Engineer: What is the target, and where is the site?

Analyst: It is a dihydrolipoamide acyltransferase from an Acidimicrobiaceae bacterium, possibly just one domain. The site spans strands and adjoining loops. All the structures and binding effects we discuss are computed, not measured.

Engineer: The target sequence is MTYEVIMPKTGMYEGSVTLTEWLVEDGGEVVAGEPLFVMESDKVEMEIEAEFSGRVHQEAEPGLEAPIGTRIGVIVETP

The starting nanobody is EVQLVESGGGLVQAGGSLRLSCVASGITISNILMAWYRQPPGNERDWVATIFRSRESYADSVKGRFTVSRDNAKNTLYLQMNSLEPEDTATYYCWDIAADIWGQGTLVTVSS

Structure prediction before any mutation:
């Protein structure tokens, strides 16, 4: 199974968000509930937790500024 | 219709080299996330390498021996495999991860 990693909406703010840091390396594994990346939304940085366990494949570099909902990677679920 | 077709597999002695190809049709692979995975006989599929634009990542077991690359003009993904070991024996697949589209695979057998 594969799951998209997106920069989520975090309240009423609807502008662009910035990916500030990946907390899991490209090709690294993550467990659901663990911190996956940091984003800045409306001048506030926040850690976003992985929703699924698996191998993370990054599609964005830190510094990317893009709309809410932009896909920045994929998690390939491990059994 | 998107198709991925692997080729270049075969029988090779330990220490040898092979270059696998994955020709894509129905999709342009230059800016999408592509991967090589392999399935050893009787085992689950294992990640080998990923390429996204200019970024490459490798499983620890193949780091320094395998190189993923892409020829955008030929819409083809490559896997250069050097210093092959019997443990590299597997069917090798290319994969469009986001679309969840696999090729049919190409068998690599490394004899001791």
């Amino acid at each position: 199974m594969t799951y998209e990693v997106i920069m989520p909406k975090t309240g009423m703010y609807e502008g662009s968000v910035t990916l500030t840091e990946w907390l899991v390396e490209d090709g690294g594994e993550v467990v659901a509930g663990e911190p996956l990346f940091v984003m800045e939304s409306d001048k506030v940085e926040m850690e976003i937790e992985a929703e699924f366990s698996g191998r993370v494949h990054q599609e964005a570099e830190p510094g990317l500024e893009a709309p809410i909902g932009t896909r920045i990677g994929v998690i390939v679920e491990t059994p | 219709e998107v198709q991925l077709v692997e080729s270049g597999g075969g029988l090779v002695q330990a220490g040898g080299s092979l270059r696998l190809s994955c020709v894509a049709s129905g999709i342009t692979i230059s800016n999408i996330l592509m991967a090589w995975y392999r399935q050893p006989p009787g085992n689950e599929r294992d990640w080998v390498a990923t390429i996204f634009r200019s970024r490459e990542s490798y499983a620890d077991s193949v780091k320094g021996r395998f190189t993923v690359s892409r020829d955008n003009a030929k819409n083809t993904l490559y896997l250069q495999m050097n210093s092959l070991e019997p443990e590299d024996t597997a069917t090798y697949y290319c994969w469009d991860i986001a679309a969840d589209i696999w090729g049919q695979g190409t068998l690599v057998t490394v004899s001791s």

Numbering is sequential along each chain, with no antibody scheme. With this design as the reference, what does replacing binder arginine 55 with glycine do?

Analyst: This CDR2 arginine hydrogen-bonds to target Gln58 and forms a salt bridge with Glu61. Without it, predicted affinity is far lower and no reliable pose emerges. Glycine has no side chain to make either contact, which likely explains the loss.

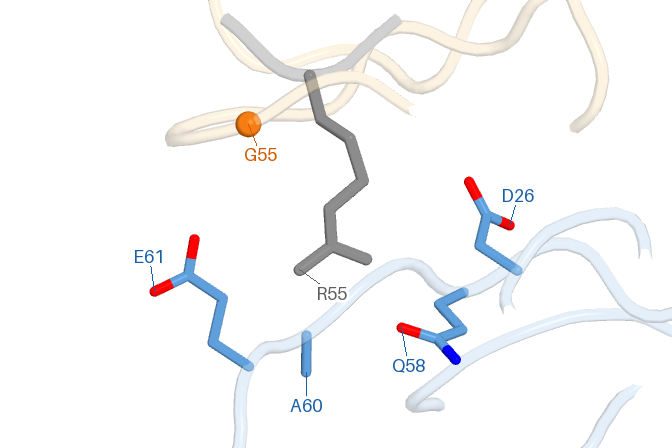
Binder arginine 55 to glycine near target Gln58 and Glu61, with the old side chain gray, the new residue orange and the target blue. Here and below, any dashes link polar atoms that lie close in one sampled model; a bond that most other predictions lack is treated as absent in the text.

Engineer: What about leucine 33 to phenylalanine with phenylalanine 52 to methionine?

Analyst: Leu33 in CDR1 packs against target His57, Glu59 and Val74, and Phe52 in CDR2 rests on Glu59. The calculation strongly disfavors the pair, leaving the pose uncertain. Both positions stay hydrophobic, so shape may matter, but neither replacement is isolated.

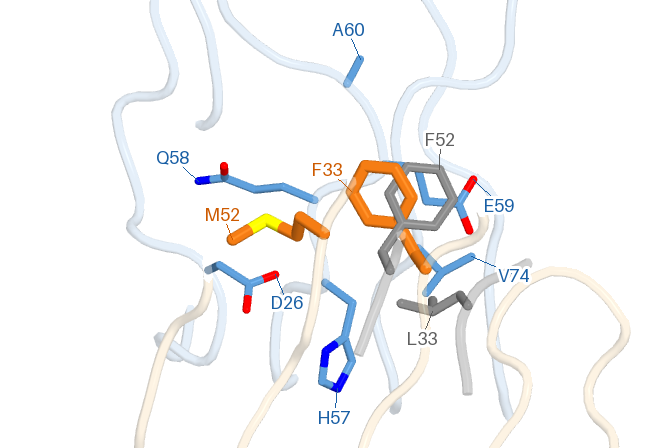
Leucine 33 to phenylalanine and phenylalanine 52 to methionine, near target His57, Glu59 and Val74.

Engineer: And threonine 50 to methionine?

Analyst: Thr50 in CDR2 hydrogen-bonds to target His57. The modelled interaction gets much weaker, with no dependable placement. Methionine lacks the hydroxyl and is probably too long for this spot.

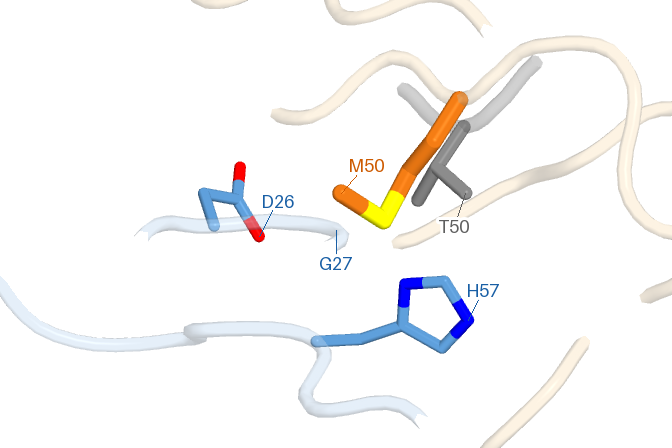
Threonine 50 to methionine, near target Asp26 and His57.

Engineer: Serine 57 to glutamate, together with isoleucine 97 to leucine?

Analyst: Binder Ser57 in CDR2 packs against and hydrogen-bonds to target Asp26, while Ile97 in CDR3 lies on His57 and Val74. This variant is far inferior by the score, and its pose is unresolved. Repulsion between glutamate and Asp26 is plausible, though the pair alone cannot establish it.

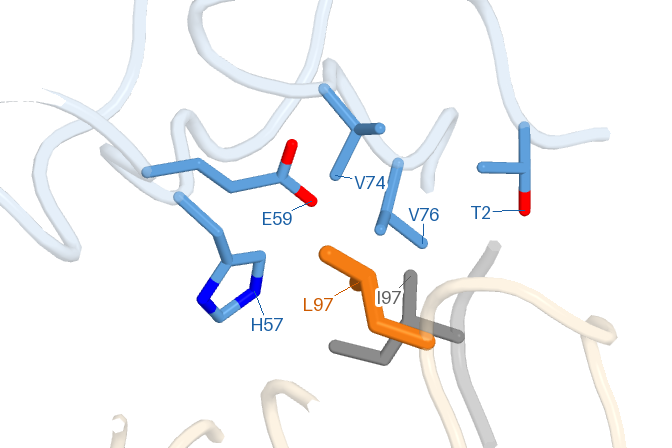
Isoleucine 97 to leucine, near target Thr2, His57 and Val74.

Engineer: How does phenylalanine 52 to glutamine fare?

Analyst: The ring it replaces leans on target Glu59. Predicted affinity is much lower, and the binder has no convincing position. A flexible amide probably cannot reproduce that broad, flat packing surface.

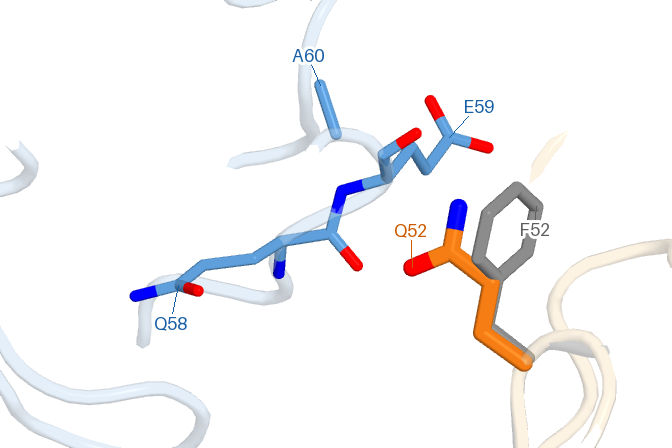
Phenylalanine 52 to glutamine, laid onto the reference pose near target Glu59.

Engineer: Arginine 55 to glutamine?

Analyst: This again removes the binder's partner for target Gln58 and Glu61. The modelled interaction gets weaker, though less drastically than with glycine, and the pose is doubtful. Glutamine can hydrogen-bond, but the site seems to want arginine's charge and reach.

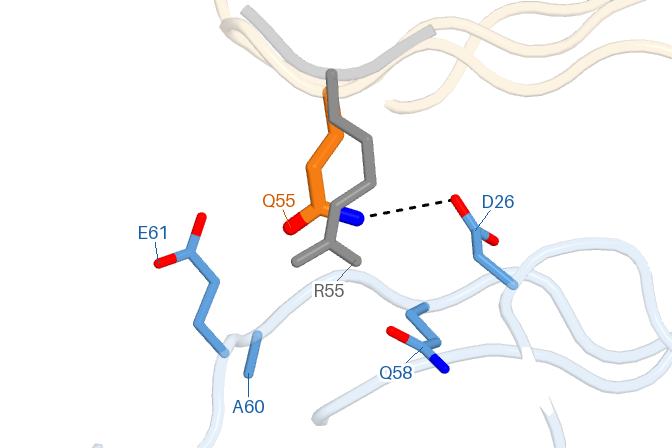
Arginine 55 to glutamine, near target Gln58 and Glu61.

Engineer: Suppose we combine phenylalanine 52 to tyrosine and arginine 55 to valine.

Analyst: The original residues cover target Gln58, Glu59 and Glu61. The combination is heavily disfavored by the calculation and yields no trustworthy pose. Losing arginine could suffice, so this says little about tyrosine.

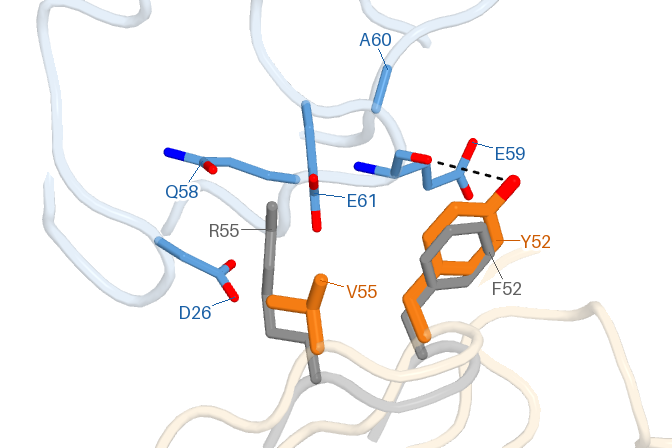
Phenylalanine 52 to tyrosine and arginine 55 to valine, near target Gln58, Glu59 and Glu61.

Engineer: What about leucine 33 to glycine, threonine 50 to serine, arginine 55 to isoleucine and alanine 98 to isoleucine?

Analyst: The first three contact the target's His57 to Glu61 stretch, Leu33 also reaches Val74, and Ala98 in CDR3 grazes Arg71. Predicted affinity is far lower, with no settled pose. Packing and a salt bridge are probably lost together, so the blame cannot be divided.

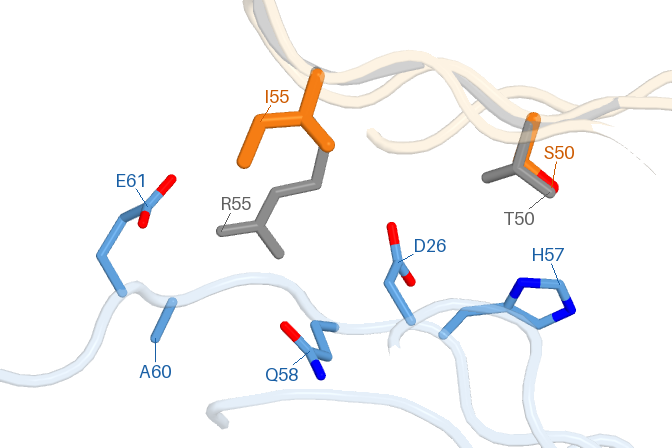
Arginine 55 to isoleucine and threonine 50 to serine, laid onto the reference pose near target His57, Gln58 and Glu61.

Engineer: Leucine 33 to tyrosine?

Analyst: Leucine sits against target His57, Glu59 and Val74. The variant is about level by the score, so the reference stays. Tyrosine hydrogen-bonds to Asp26 and His57 and packs on both, plus Gln58 and Glu59. Binder Ile97 gains a backbone hydrogen bond to target Arg71, but Thr50 loses its bond to His57. The gains and losses may cancel.

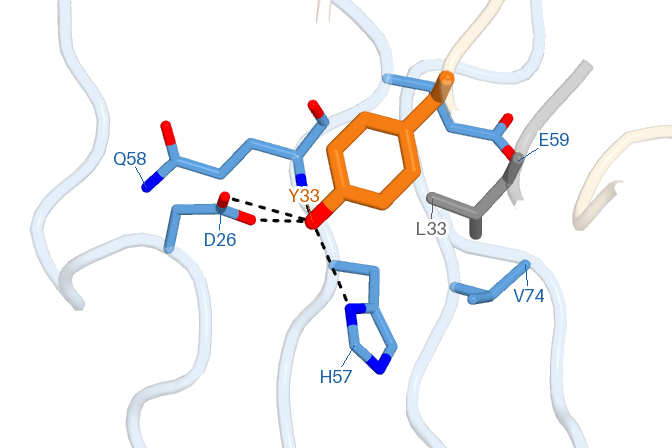
Leucine 33 to tyrosine, near target Asp26, His57 and Glu59.

Engineer: Threonine 50 to tyrosine with phenylalanine 52 to serine?

Analyst: These supply a hydrogen bond to target His57 and packing on Glu59. The modelled interaction gets far weaker, and no clear pose forms. Crowding at 50 or lost packing at 52 could each be responsible.

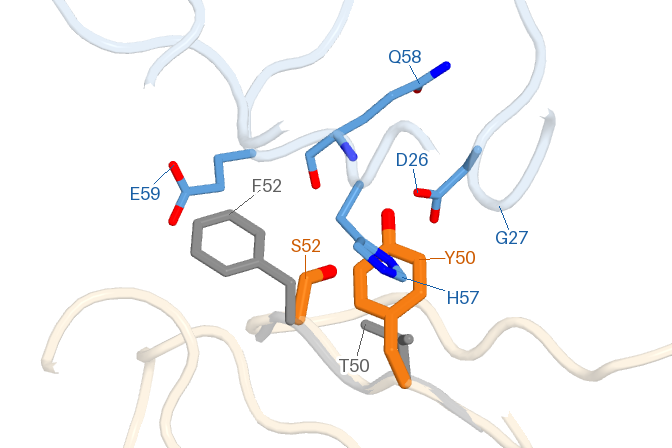
Threonine 50 to tyrosine and phenylalanine 52 to serine, laid onto the reference pose near target His57 and Glu59.

Engineer: And phenylalanine 52 to lysine?

Analyst: That puts a positive charge where the ring meets target Glu59. It is inferior by the score, less severely than glutamine, and the pose is uncertain. Charge attraction may partly offset the missing ring.

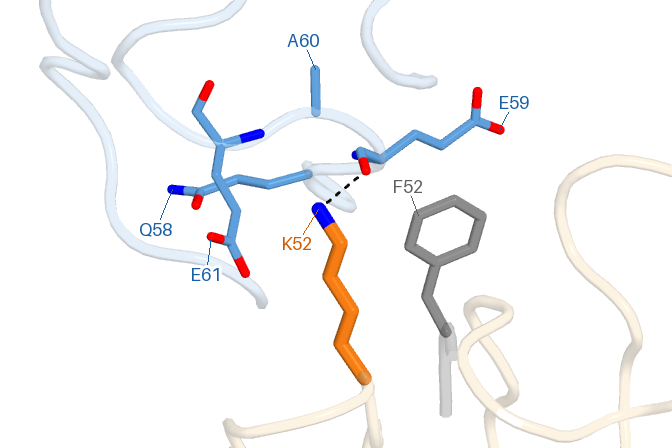
Phenylalanine 52 to lysine, near target Glu59 and Glu61.

Engineer: What does isoleucine 97 to leucine do alone?

Analyst: Isoleucine packs on target His57 and Val74. Predicted affinity is higher, and this variant becomes the reference. Leu97 keeps His57 and makes a backbone hydrogen bond to Thr2. Binder Tyr37 now packs on target Val76, while binder Arg55 loses its bond to Gln58. Moving the side chain's branch may let CDR3 settle differently. The result also implicates glutamate 57 in the earlier pair.

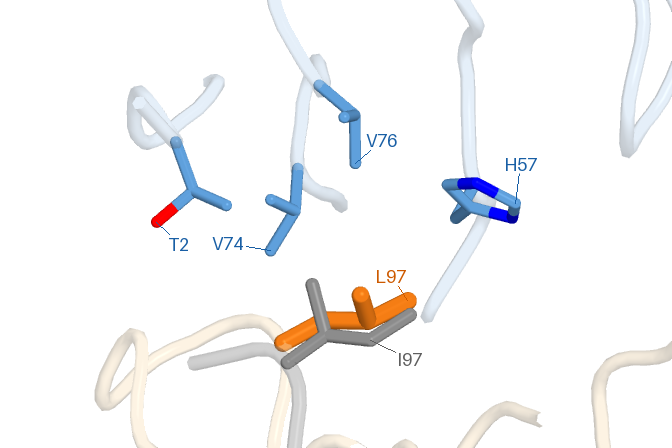
Isoleucine 97 to leucine, near target Thr2, His57 and Val74.

Engineer: From there, serine 30 to aspartate, glutamate 56 to proline, leucine 97 to alanine and alanine 98 to aspartate?

Analyst: Ser30 in CDR1 and Glu56 in CDR2 have no stable contacts. Leu97 engages target Thr2 and His57, and Ala98 skims Thr2, Glu59, Arg71 and Val74. The calculation favors the set, making it the reference.

Asp98 forms a salt bridge with target Arg71, despite lying near the like-charged Glu59. Ala97 only brushes Thr2 and Val74, and positions 30 and 56 remain uninvolved. Binder Tyr37 shifts from Val76 to target Arg55, His57 and Thr78. Leu33 leaves Val74, and binder Arg55 loses a salt bridge with Asp26. The new charge pair may help, but no replacement can be credited alone.

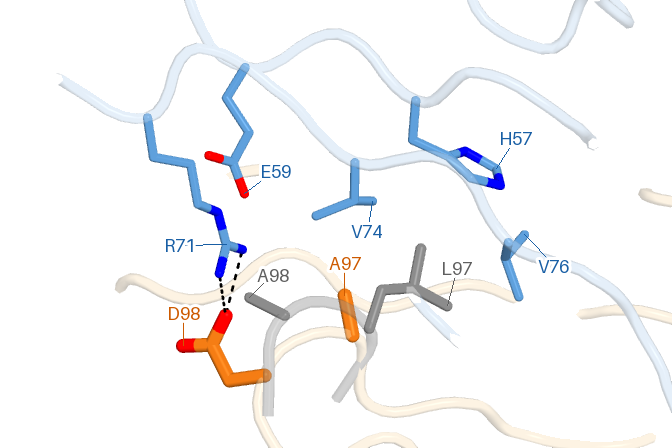
Leucine 97 to alanine and alanine 98 to aspartate, near target Glu59, Arg71 and Val74.

Engineer: Threonine 50 to isoleucine?

Analyst: Threonine still hydrogen-bonds to target His57. Predicted affinity is much lower, without a credible pose. Since the Tyr33 variant tolerates losing that bond, added hydrophobic bulk is the likelier problem.

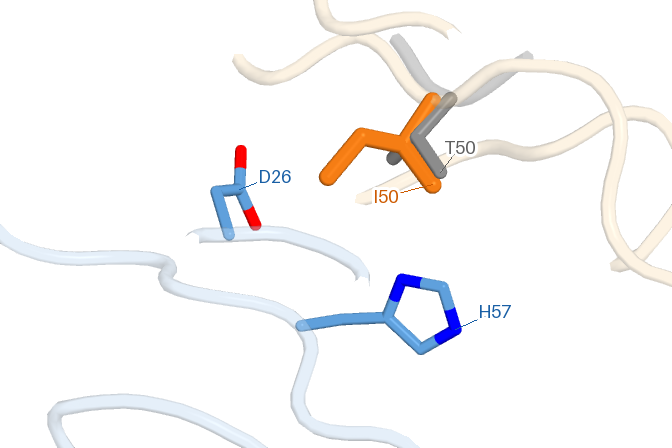
Threonine 50 to isoleucine, near target Asp26 and His57.

Engineer: Leucine 33 to histidine, phenylalanine 52 to asparagine, tryptophan 95 to methionine and aspartate 98 to arginine?

Analyst: Leu33 packs on target His57 and Glu59, Phe52 on Glu59, and Trp95 in CDR3 on Thr2, His57 and Val76. Asp98 pairs with Arg71. The variant is far inferior by the score and cannot be placed reliably. Removing the large rings and reversing the charge facing Arg71 could both contribute.

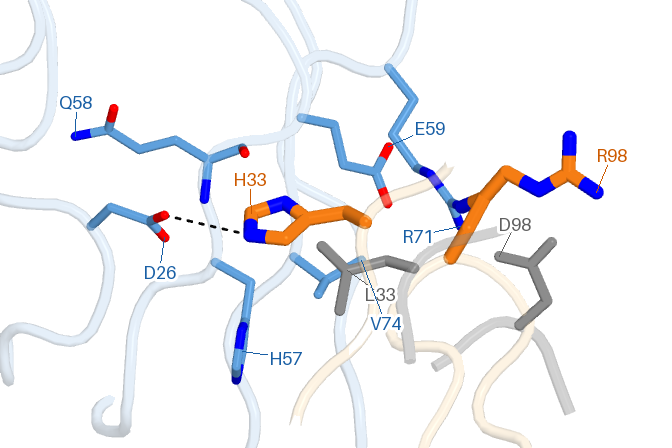
Leucine 33 to histidine and aspartate 98 to arginine, near target His57, Glu59 and Arg71.

Engineer: Serine 57 to aspartate with tryptophan 95 to tyrosine?

Analyst: Binder Ser57 bonds to target Asp26, and Trp95 covers Thr2, His57 and Val76. The modelled interaction gets much weaker. Asp57 presses against the like-charged Asp26, while Tyr95 bonds to Thr2 and keeps Val76 but loses His57. Binder Asp46 gains a salt bridge with target Arg55, and Ala97 a backbone bond to Thr2. Repulsion and reduced packing probably outweigh those gains.

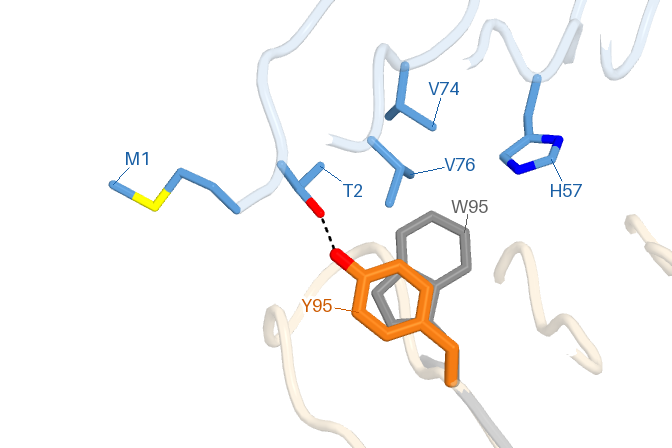
Tryptophan 95 to tyrosine, near target Thr2, His57 and Val76.

Engineer: Isoleucine 32 to asparagine with arginine 53 to glycine?

Analyst: Neither Ile32 in CDR1 nor Arg53 in CDR2 holds a lasting target contact. The pair is favored by the calculation and becomes the reference. The new residues make no steady contacts either, though Leu33 regains target Val74 and binder Asp46 pairs with target Arg55. Loop shape may be involved, but direct contacts do not explain the gain.

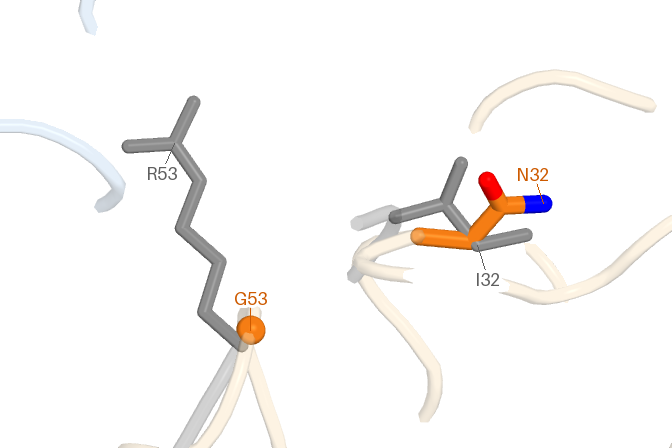
Isoleucine 32 to asparagine and arginine 53 to glycine, with no target residue close enough to draw.

Engineer: Which design is best overall?

Analyst: That one, with a confidently modelled interface and far higher predicted affinity than the start. It carries Asp30, Asn32, Gly53, Pro56, Ala97 and Asp98, giving EVQLVESGGGLVQAGGSLRLSCVASGITIDNNLMAWYRQPPGNERDWVATIFGSRPSYADSVKGRFTVSRDNAKNTLYLQMNSLEPEDTATYYCWDADADIWGQGTLVTVSS

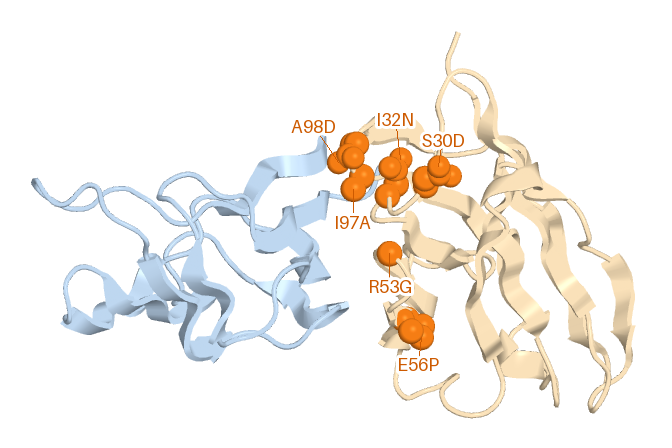
The final complex, with the target pale blue, the binder pale orange and side chains that differ from the start as orange spheres.

Engineer: So what does this target want from a binder?

Analyst: The predictions favor surrounding target His57 with packing from binder Leu33, Tyr37, Trp47 and Trp95, plus a small, polar Thr50. Tyrosine is also tolerated at 33. They favor a phenylalanine ring at 52 against Glu59, arginine at 55 facing Glu61, and serine at 57 beside Asp26. In the best design, binder Asp46 and Asp98 pair with target Arg55 and Arg71, while Asp100 and Trp102 hold the target's two ends, though none of these contributions is isolated.

The calculations argue against bulk at binder position 50, removing the ring at 52 or the charge at 55, and probably an acid at 57. The room for improvement appears to lie at 97 and 98 and in loop positions just outside the interface.